The target is Ferrous iron transport protein A from Celerinatantimonas.

Target sequence: MTNQATQTGAPQTIKQMQLGNQAVIIKINGTFQQIQRIQMLGLRKGGHIKVVHGPGRRGAVVQSGGARIALGKEIIEQIEVTPINVQEDQTR

Starting nanobody, numbered sequentially along the chain: QVQLVETGGGLVQPGGSLRLSCTASGFTVRNNVMTWYRQAPGKQRELVAVILSRTNQTNYTDSVRGRFTISRDNTKNMVYLQMNSLKPEDTAVYYCNVVTSDSWGQGTQVTVSS

Modelled complex:
């Protein structure tokens, strides 16, 4: 697939990222308690993350602000993101 | 307190252009990720465009890429959405927001119709 895979009109989430991709968190879905737990891990709307493991059936590990945070399979579907283009080389 | 006021919507023919404005107060747009969303009747609100803090990197949903441009003016604390080559499917209420806010303004209606 060469196109975005968010076919049902659903926004992109961590589950749809690839290993090594970076993104900004746009929205955190879930119950109030789930959202608080995610925020206590250091993940908040506007925060930058990089996928350092997964995503997969067991979830993903993201890097945020120098910390590595393990996220379960349910949580990676709840965190909506927008991609960050990595800094391009400066040869031009 | 955070406030966002959208203006600039209207009725326009297909192929036309509009520029939406968003006036922010209670925070600075310079230091924040700013977004435009839209909601057509009977549909869920969808992300249209994002402008990231610091680098001014922009991202767009596929249906508007190449036609819409998000920008900001840090001295006026404003965000803009320039919409070119408008199509009937762009008809919606458009909302500006800062990524950290769960509150939405009234939005501005854009109607693209012959």
């Amino acid at each position: 697939m060469t196109n975005q895979a968010t076919q049902t009109g659903a926004p992109q989430t961590i589950k749809q990222m690839q290993l090594g991709n970076q993104a900004v968190i746009i929205k955190i879905n879930g119950t109030f308690q789930q959202i608080q737990r995610i925020q206590m891990l250091g993940l908040r709307k506007g925060g930058h993350i990089k996928v350092v493991h997964g995503p997969g059936r067991r979830g993903a590990v993201v890097q945020s602000g120098g910390a590595r945070i393990a996220l379960g399979k349910e949580i990676i579907e709840q965190i909506e993101v927008t991609p960050i283009n990595v800094q391009e080389d400066q040869t031009r | 307190q955070v406030q966002l006021v959208e203006t600039g919507g209207g009725l326009v023919q297909p192929g036309g252009s509009l520029r939406l404005s968003c006036t922010a107060s209670g925070f600075t747009v310079r230091n924040n990720v700013m977004t435009w969303y839209r909601q057509a009747p009977g549909k869920q609100r969808e992300l249209v465009a994002v402008i990231l803090s610091r680098t001014n990197q922009t991202n767009y949903t596929d249906s508007v890429r190449g036609r819409f441009t998000i920008s900001r003016d840090n001295t006026k604390n404003m965000v803009y959405l320039q919409m070119n080559s408008l199509k009937p499917e762009d008809t919606a209420v458009y909302y500006c927001n800062v990524v950290t806010s769960d509150s939405w303004g009234q939005g501005t209606q854009v109607t693209v119709s012959s």

All structures and changes in binding described here come from computation, not from measurement.

The first design carries L52F in the nanobody's CDR2 and is predicted to bind much more weakly than the starting design. L52 rests against the target's V24 and I84, a natural pairing of aliphatic side chains. With phenylalanine, the nanobody can no longer be placed reliably on the target, perhaps because a rigid ring fits poorly there. The starting design remains the running best.

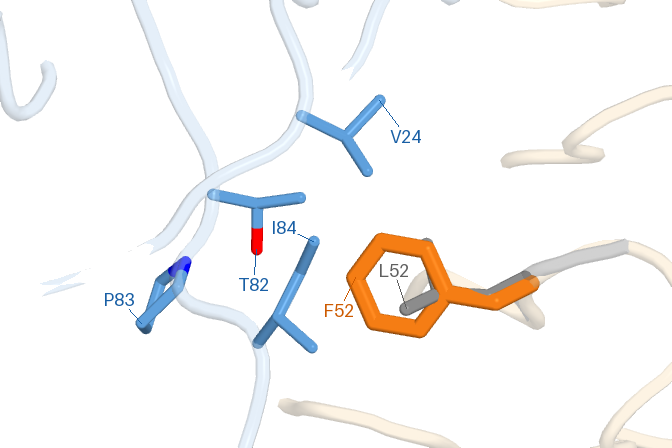
L52F laid onto the earlier pose near target V24, T82, P83 and I84, with the old side chain gray, the new one orange and target residues blue. Throughout, dashed lines are the polar contacts of just the one model drawn; the text goes by what most predictions agree on, which may be fewer bonds.

L52W, at the same position, is also predicted to be very harmful. Tryptophan is larger still, and leucine's contacts with target V24 and I84 give way to an uncertain binding mode. Both replacements are hydrophobic, so shape probably matters here as well as greasiness.

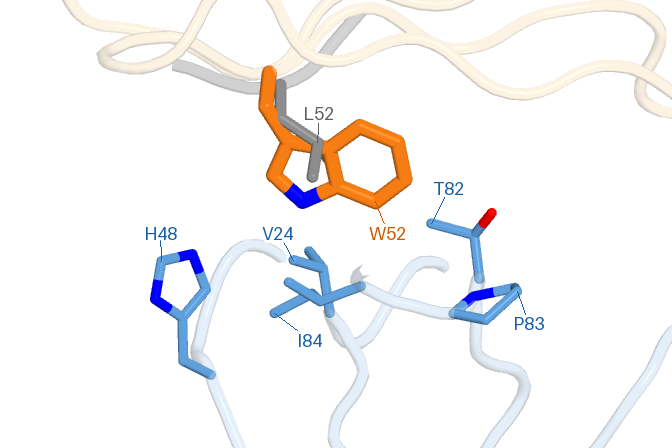
L52W laid onto the earlier pose, with target V24, H48, T82, P83 and I84.

With N59Q in CDR2, the nanobody is predicted to bind far more weakly. N59 hydrogen-bonds to the target's T82 and to the backbone of its P83. Glutamine keeps the amide but holds it one carbon farther out, and no dependable complex emerges. Hydrogen bonds need precise distances and angles, which the longer side chain may not satisfy.

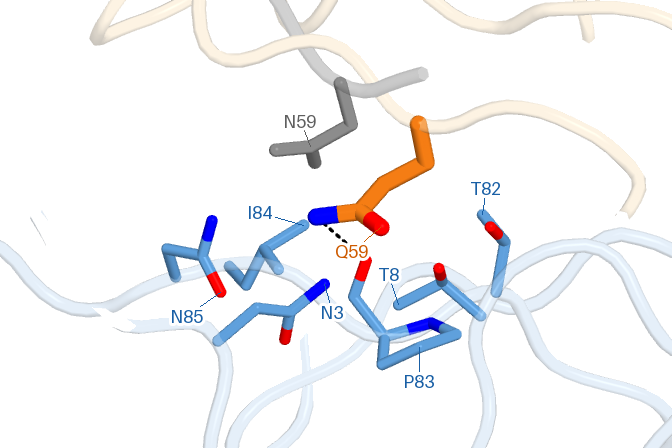
N59Q, with target N3, T8, T82, P83, I84 and N85.

The next design combines V99Y and S101D in CDR3, and the pair is predicted to be strongly harmful. V99 sits against target I26 and K45, while S101 only grazes K45. An aspartate could in principle attract that lysine, but a tyrosine needs much more room than a valine. The placement becomes unreliable, and neither mutation can be blamed separately.

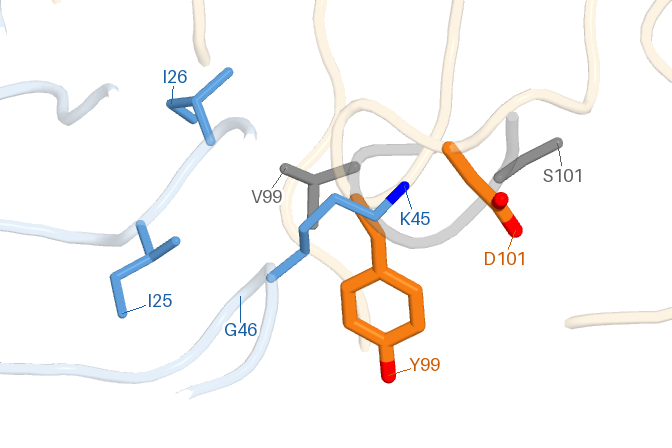
V99Y and S101D laid onto the earlier pose, with target I25, I26, K45 and G46.

L52M together with D102K is predicted to weaken binding greatly. Methionine puts a longer, flexible chain where leucine meets target V24 and I84. In CDR3, D102 forms a salt bridge with target K45, and lysine would turn that attraction into repulsion. Charge reversal is a plausible reason why the complex is left unresolved, though methionine may contribute too.

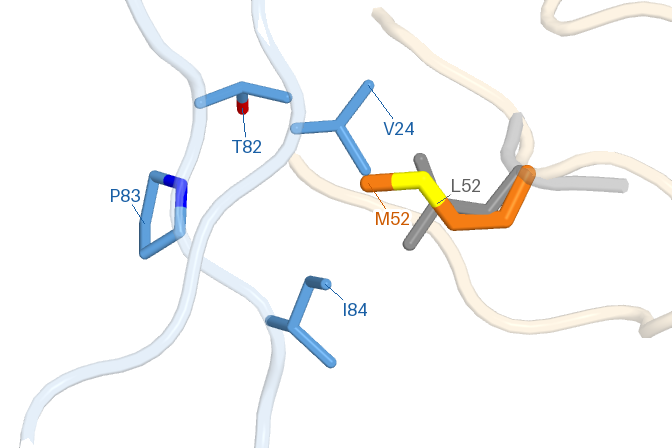
L52M laid onto the earlier pose, with target V24, T82, P83 and I84.

A design with V33Y and N59D is predicted to bind much more weakly than the running best. V33, in CDR1, lightly brushes target V24 and I26, and tyrosine adds considerable bulk there. Aspartate at 59 brings a charge to the site of the hydrogen bonds with target T82 and P83. The prediction offers no trustworthy arrangement from which to separate the two effects.

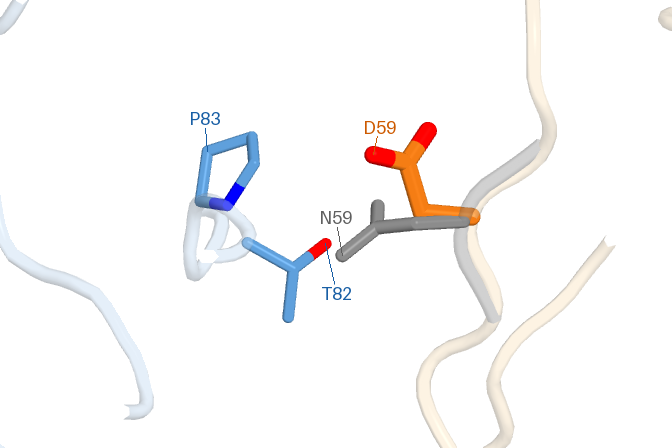
N59D from the double mutant, laid onto the earlier pose, with target T82 and P83.

Tried alone, N59D is predicted to be very harmful as well, so it is enough to unsettle the complex without V33Y. Aspartate has nearly the shape of asparagine but cannot ordinarily donate a hydrogen bond. The backbone of target P83 offers only a carbonyl oxygen, which needs a donor, so a negative charge is probably a poor neighbor for it.

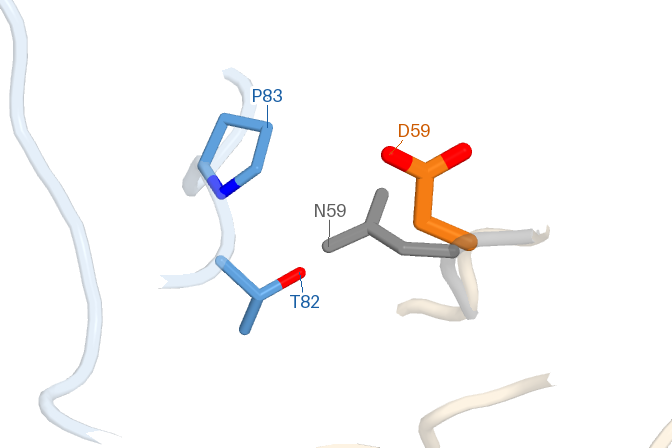
N59D alone, laid onto the earlier pose, with target T82 and P83.

N32Y, in CDR1, gives a nanobody that is predicted to bind far more weakly. N32 has no persistent contact with the target, yet tyrosine leaves the docking in doubt. The contacts do not explain this, although a change in the loop's shape is possible.

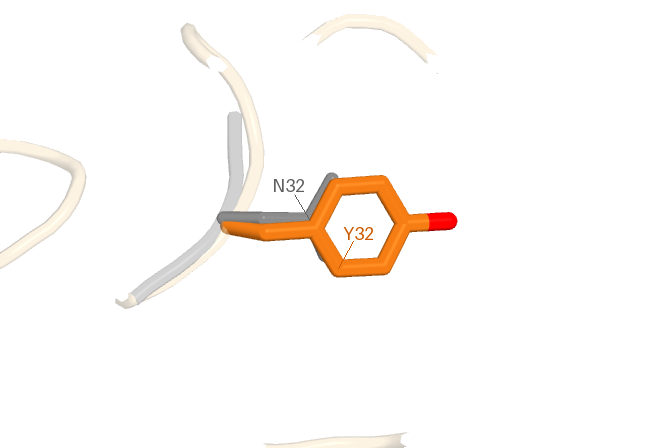
N32Y laid onto the earlier pose, with no target residue near enough to draw.

Pairing L52D with D102Y is predicted to be severely harmful. The first mutation puts a charge against the target's hydrophobic V24 and I84, and the second removes the charge that pairs with its K45. Either could account for the lack of a well-defined complex. The starting design is still the running best.

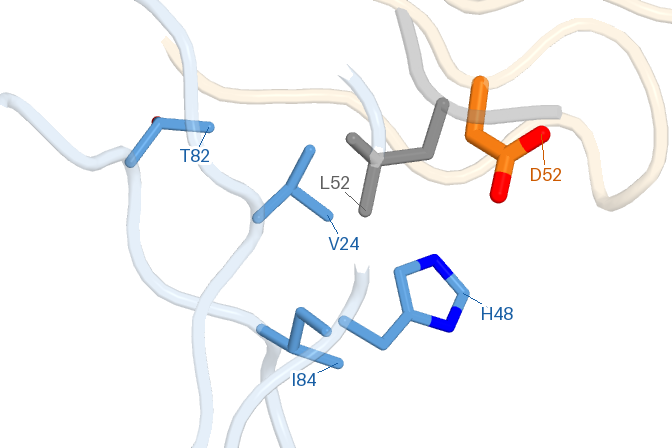
L52D laid onto the earlier pose, with target V24, H48, T82 and I84.

With T55I in CDR2, the nanobody is predicted to bind more tightly. T55 has no steady partner on the target, whereas isoleucine just reaches the target's I84. It keeps threonine's branching close to the backbone while exchanging the hydroxyl for hydrocarbon, which may suit this nonpolar neighbor. The new contact is faint, so it is only a tentative explanation. This design becomes the running best.

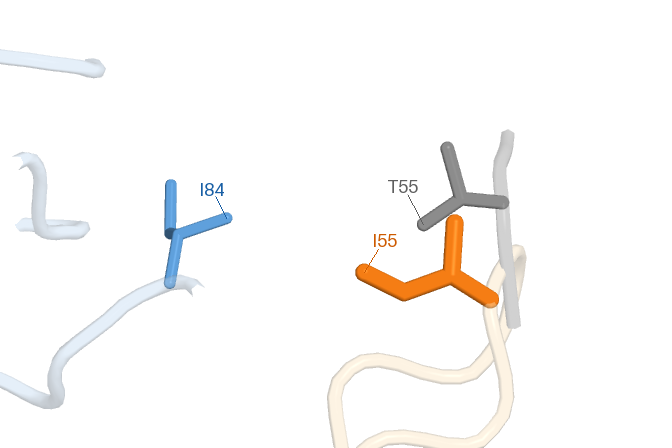
T55I, with target I84.

L52F is tried again, now with I55 in place, and is predicted to bind much more weakly than the new running best. In this background L52 makes only glancing contact with target V24, T82 and I84. That might suggest room for a ring, but phenylalanine again yields no reliable placement. A loose contact does not necessarily mean a cavity waiting to be filled.

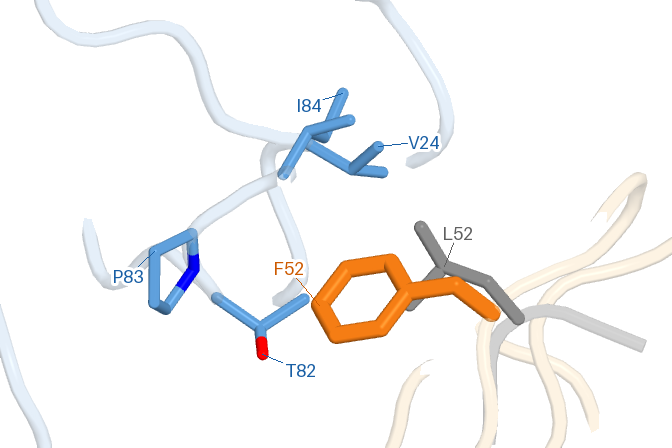
L52F in the T55I background, laid onto the earlier pose, with target V24, T82, P83 and I84.

The combination of V99T and S101Q is predicted to be highly harmful. Threonine resembles valine in size but brings a hydroxyl to the contact with target I26. Glutamine lengthens a side chain that had only skimmed target K45. The binding mode becomes uncertain, possibly because I26 prefers a nonpolar partner, although the two mutations are not tested apart.

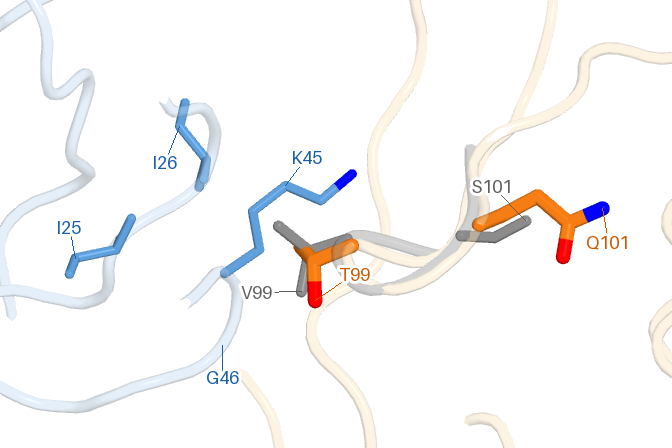
V99T and S101Q laid onto the earlier pose, with target I25, I26, K45 and G46.

A design carrying L52I and N59S is predicted to bind more tightly than the running best. Before these mutations, L52 is loosely in touch with target V24, T82 and I84, and N59 with target T82 and P83. Afterward the nanobody shifts on the target, and I52 sits firmly against I84. S59 hydrogen-bonds to target T8, T82 and the backbone of G9, and lies against P11. Elsewhere in CDR2, I55 settles onto target I84, while N56 meets target A5 and forms a main-chain hydrogen bond with target T6.

Serine is short, neutral and able to donate a hydrogen bond, a combination that neither glutamine nor aspartate offers, and it may let the target's N-terminal segment come close. Isoleucine keeps leucine's size and nonpolar character with different branching. The credit belongs to the pair, and both mutations join T55I in the running best.

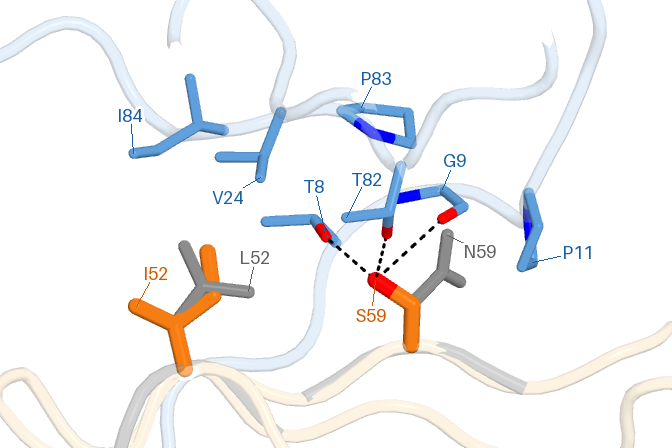
N59S and L52I, with the old binder laid onto the new pose, among target T8, G9, P11, V24, T82, P83 and I84.

T58K, also in CDR2, is predicted to make binding much weaker. T58 uses its main chain to hydrogen-bond with target T6 and T8, whereas K58 keeps no lasting contact. The nanobody's R65 gains a hydrogen bond to the backbone of target T8, but I52 and I55 lose their packing against target I84, and N56 loses its packing against target A5. Threonine favors an extended backbone, so it may help hold this stretch in the shape those contacts require. The mutation is dropped.

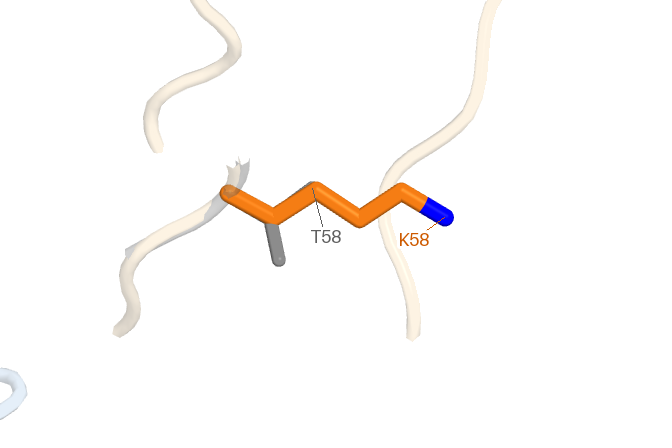
T58K, with the old binder laid onto the new pose and no target residue near enough to draw.

With T100D in CDR3, the nanobody is predicted to bind more weakly. T100 hardly reaches target K45, while aspartate presses against it without forming a salt bridge. A closer contact beside an opposite charge looks attractive, so the contacts alone do not explain the loss. One possibility is that the acid gives up surrounding water for little return. T100 stays.

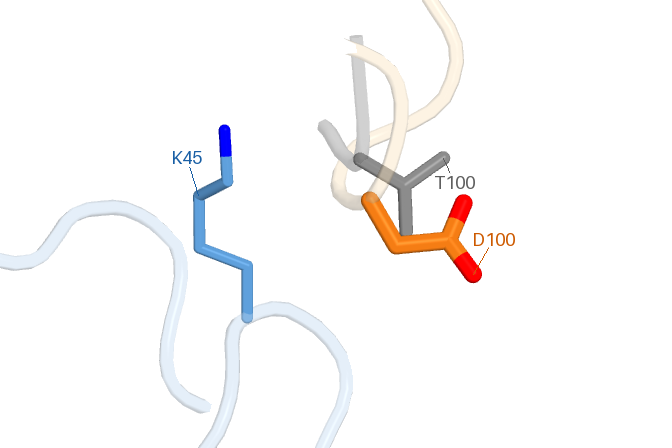
T100D, with target K45.

V50Q, in CDR2, is predicted to be very harmful. V50 nestles against target I26 and T82, and with glutamine the complex cannot be modelled with confidence. A longer, polar side chain probably suits this spot less well than a compact hydrophobic one. The running best is unchanged.

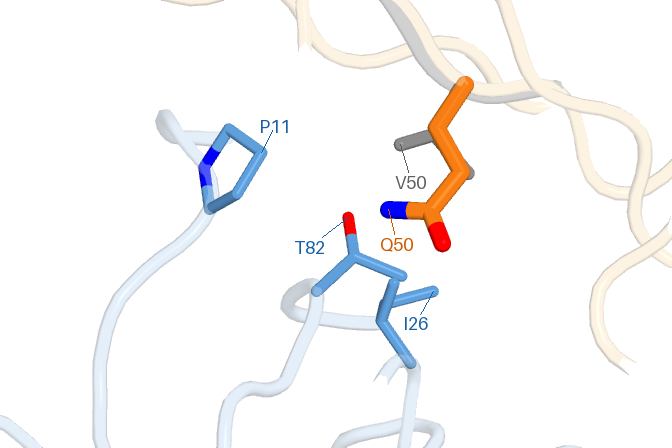
V50Q laid onto the earlier pose, with target P11, I26 and T82.

The CDR2 mutation R54G is predicted to be helpful. Neither arginine nor glycine makes a stable contact with the target, and the differences appear at other nanobody residues. I52 gains packing against target V24 and T82, and Q57 against target N85. In exchange, V50 eases away from target T82, and Q57 gives up its packing on target I84 and its hydrogen bond to the backbone of target P83. Glycine allows backbone angles that other residues resist, so the loop may seat itself more comfortably, though the mixed contact changes do not establish a cause. R54G is carried into the running best.

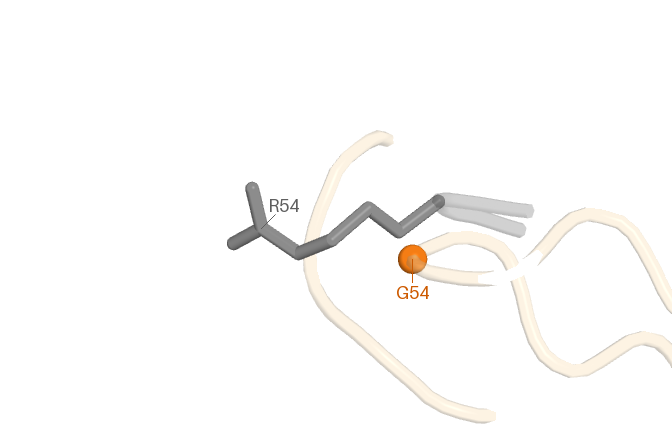
R54G, with no target residue near enough to draw.

Adding T58L and V99Q gives a design that is predicted to bind far more weakly. Leucine, like lysine, lacks threonine's hydroxyl and early branching, and may disturb the main-chain pairing with target T6 and T8. Glutamine puts a polar amide where V99 meets target I26 and K45. No convincing complex results, either mutation could be responsible, and neither is kept.

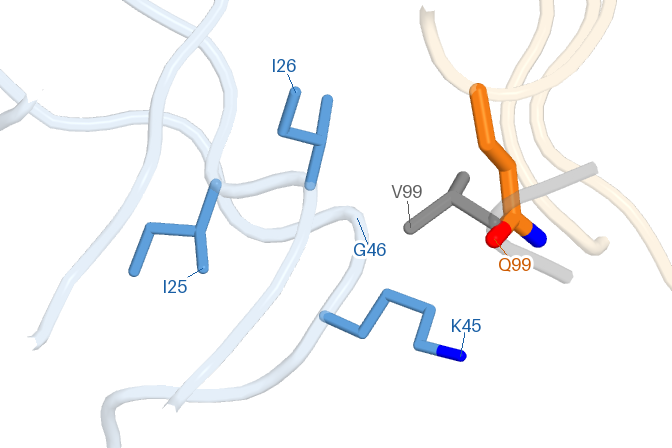
V99Q from the double mutant, with target I25, I26, K45 and G46.

The best design overall carries L52I, R54G, T55I and N59S, all in CDR2. It is predicted to bind much more tightly than the starting nanobody, with a confidently modelled interface.

Final sequence: QVQLVETGGGLVQPGGSLRLSCTASGFTVRNNVMTWYRQAPGKQRELVAVIISGINQTSYTDSVRGRFTISRDNTKNMVYLQMNSLKPEDTAVYYCNVVTSDSWGQGTQVTVSS

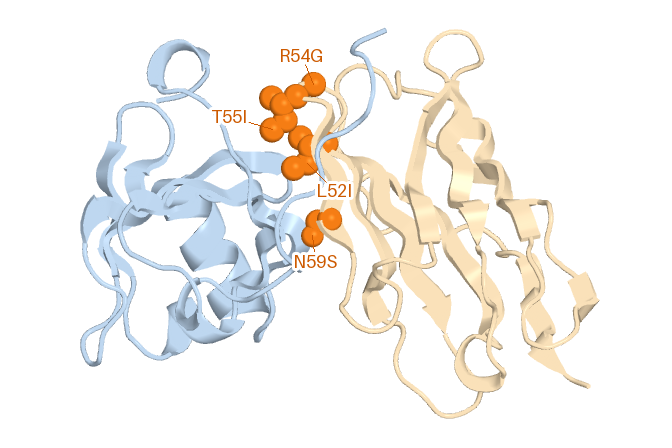
The whole final complex, with the target pale blue, the binder pale orange and the side chains that differ from the start as orange spheres.

Against this target, the predictions favor compact aliphatic side chains on the hydrophobic patch formed by its V24, I26 and I84. The nanobody's V50 and V99 cover I26, its I52 meets V24 and nearby T82, and its I55 covers I84. Glycine is favored over arginine at nanobody position 54, apparently for an indirect reason.

They also favor close pairing with the target's N-terminal segment. The nanobody's N56 and T58 form main-chain hydrogen bonds with target T6 and T8, and N56 also bonds to the backbone of N3 and Q4. Q57 touches target T8 and bonds to the backbone of N85. Position 59 is best served by a small, neutral hydrogen-bonding residue, with serine linking target G9 and T82. From the framework, L47 rests on target P11, Y60 and R65 flank Q7, and R65 bonds to the backbone of T8. In CDR3, D102 supplies the salt bridge to target K45.

The predictions argue against aromatic rings at nanobody positions 32 and 52, glutamine at 50, glutamine or aspartate at 59, lysine at 58 and an extra acid at 100. Keeping V99 and D102 also looks prudent, although they are only ever changed alongside another mutation.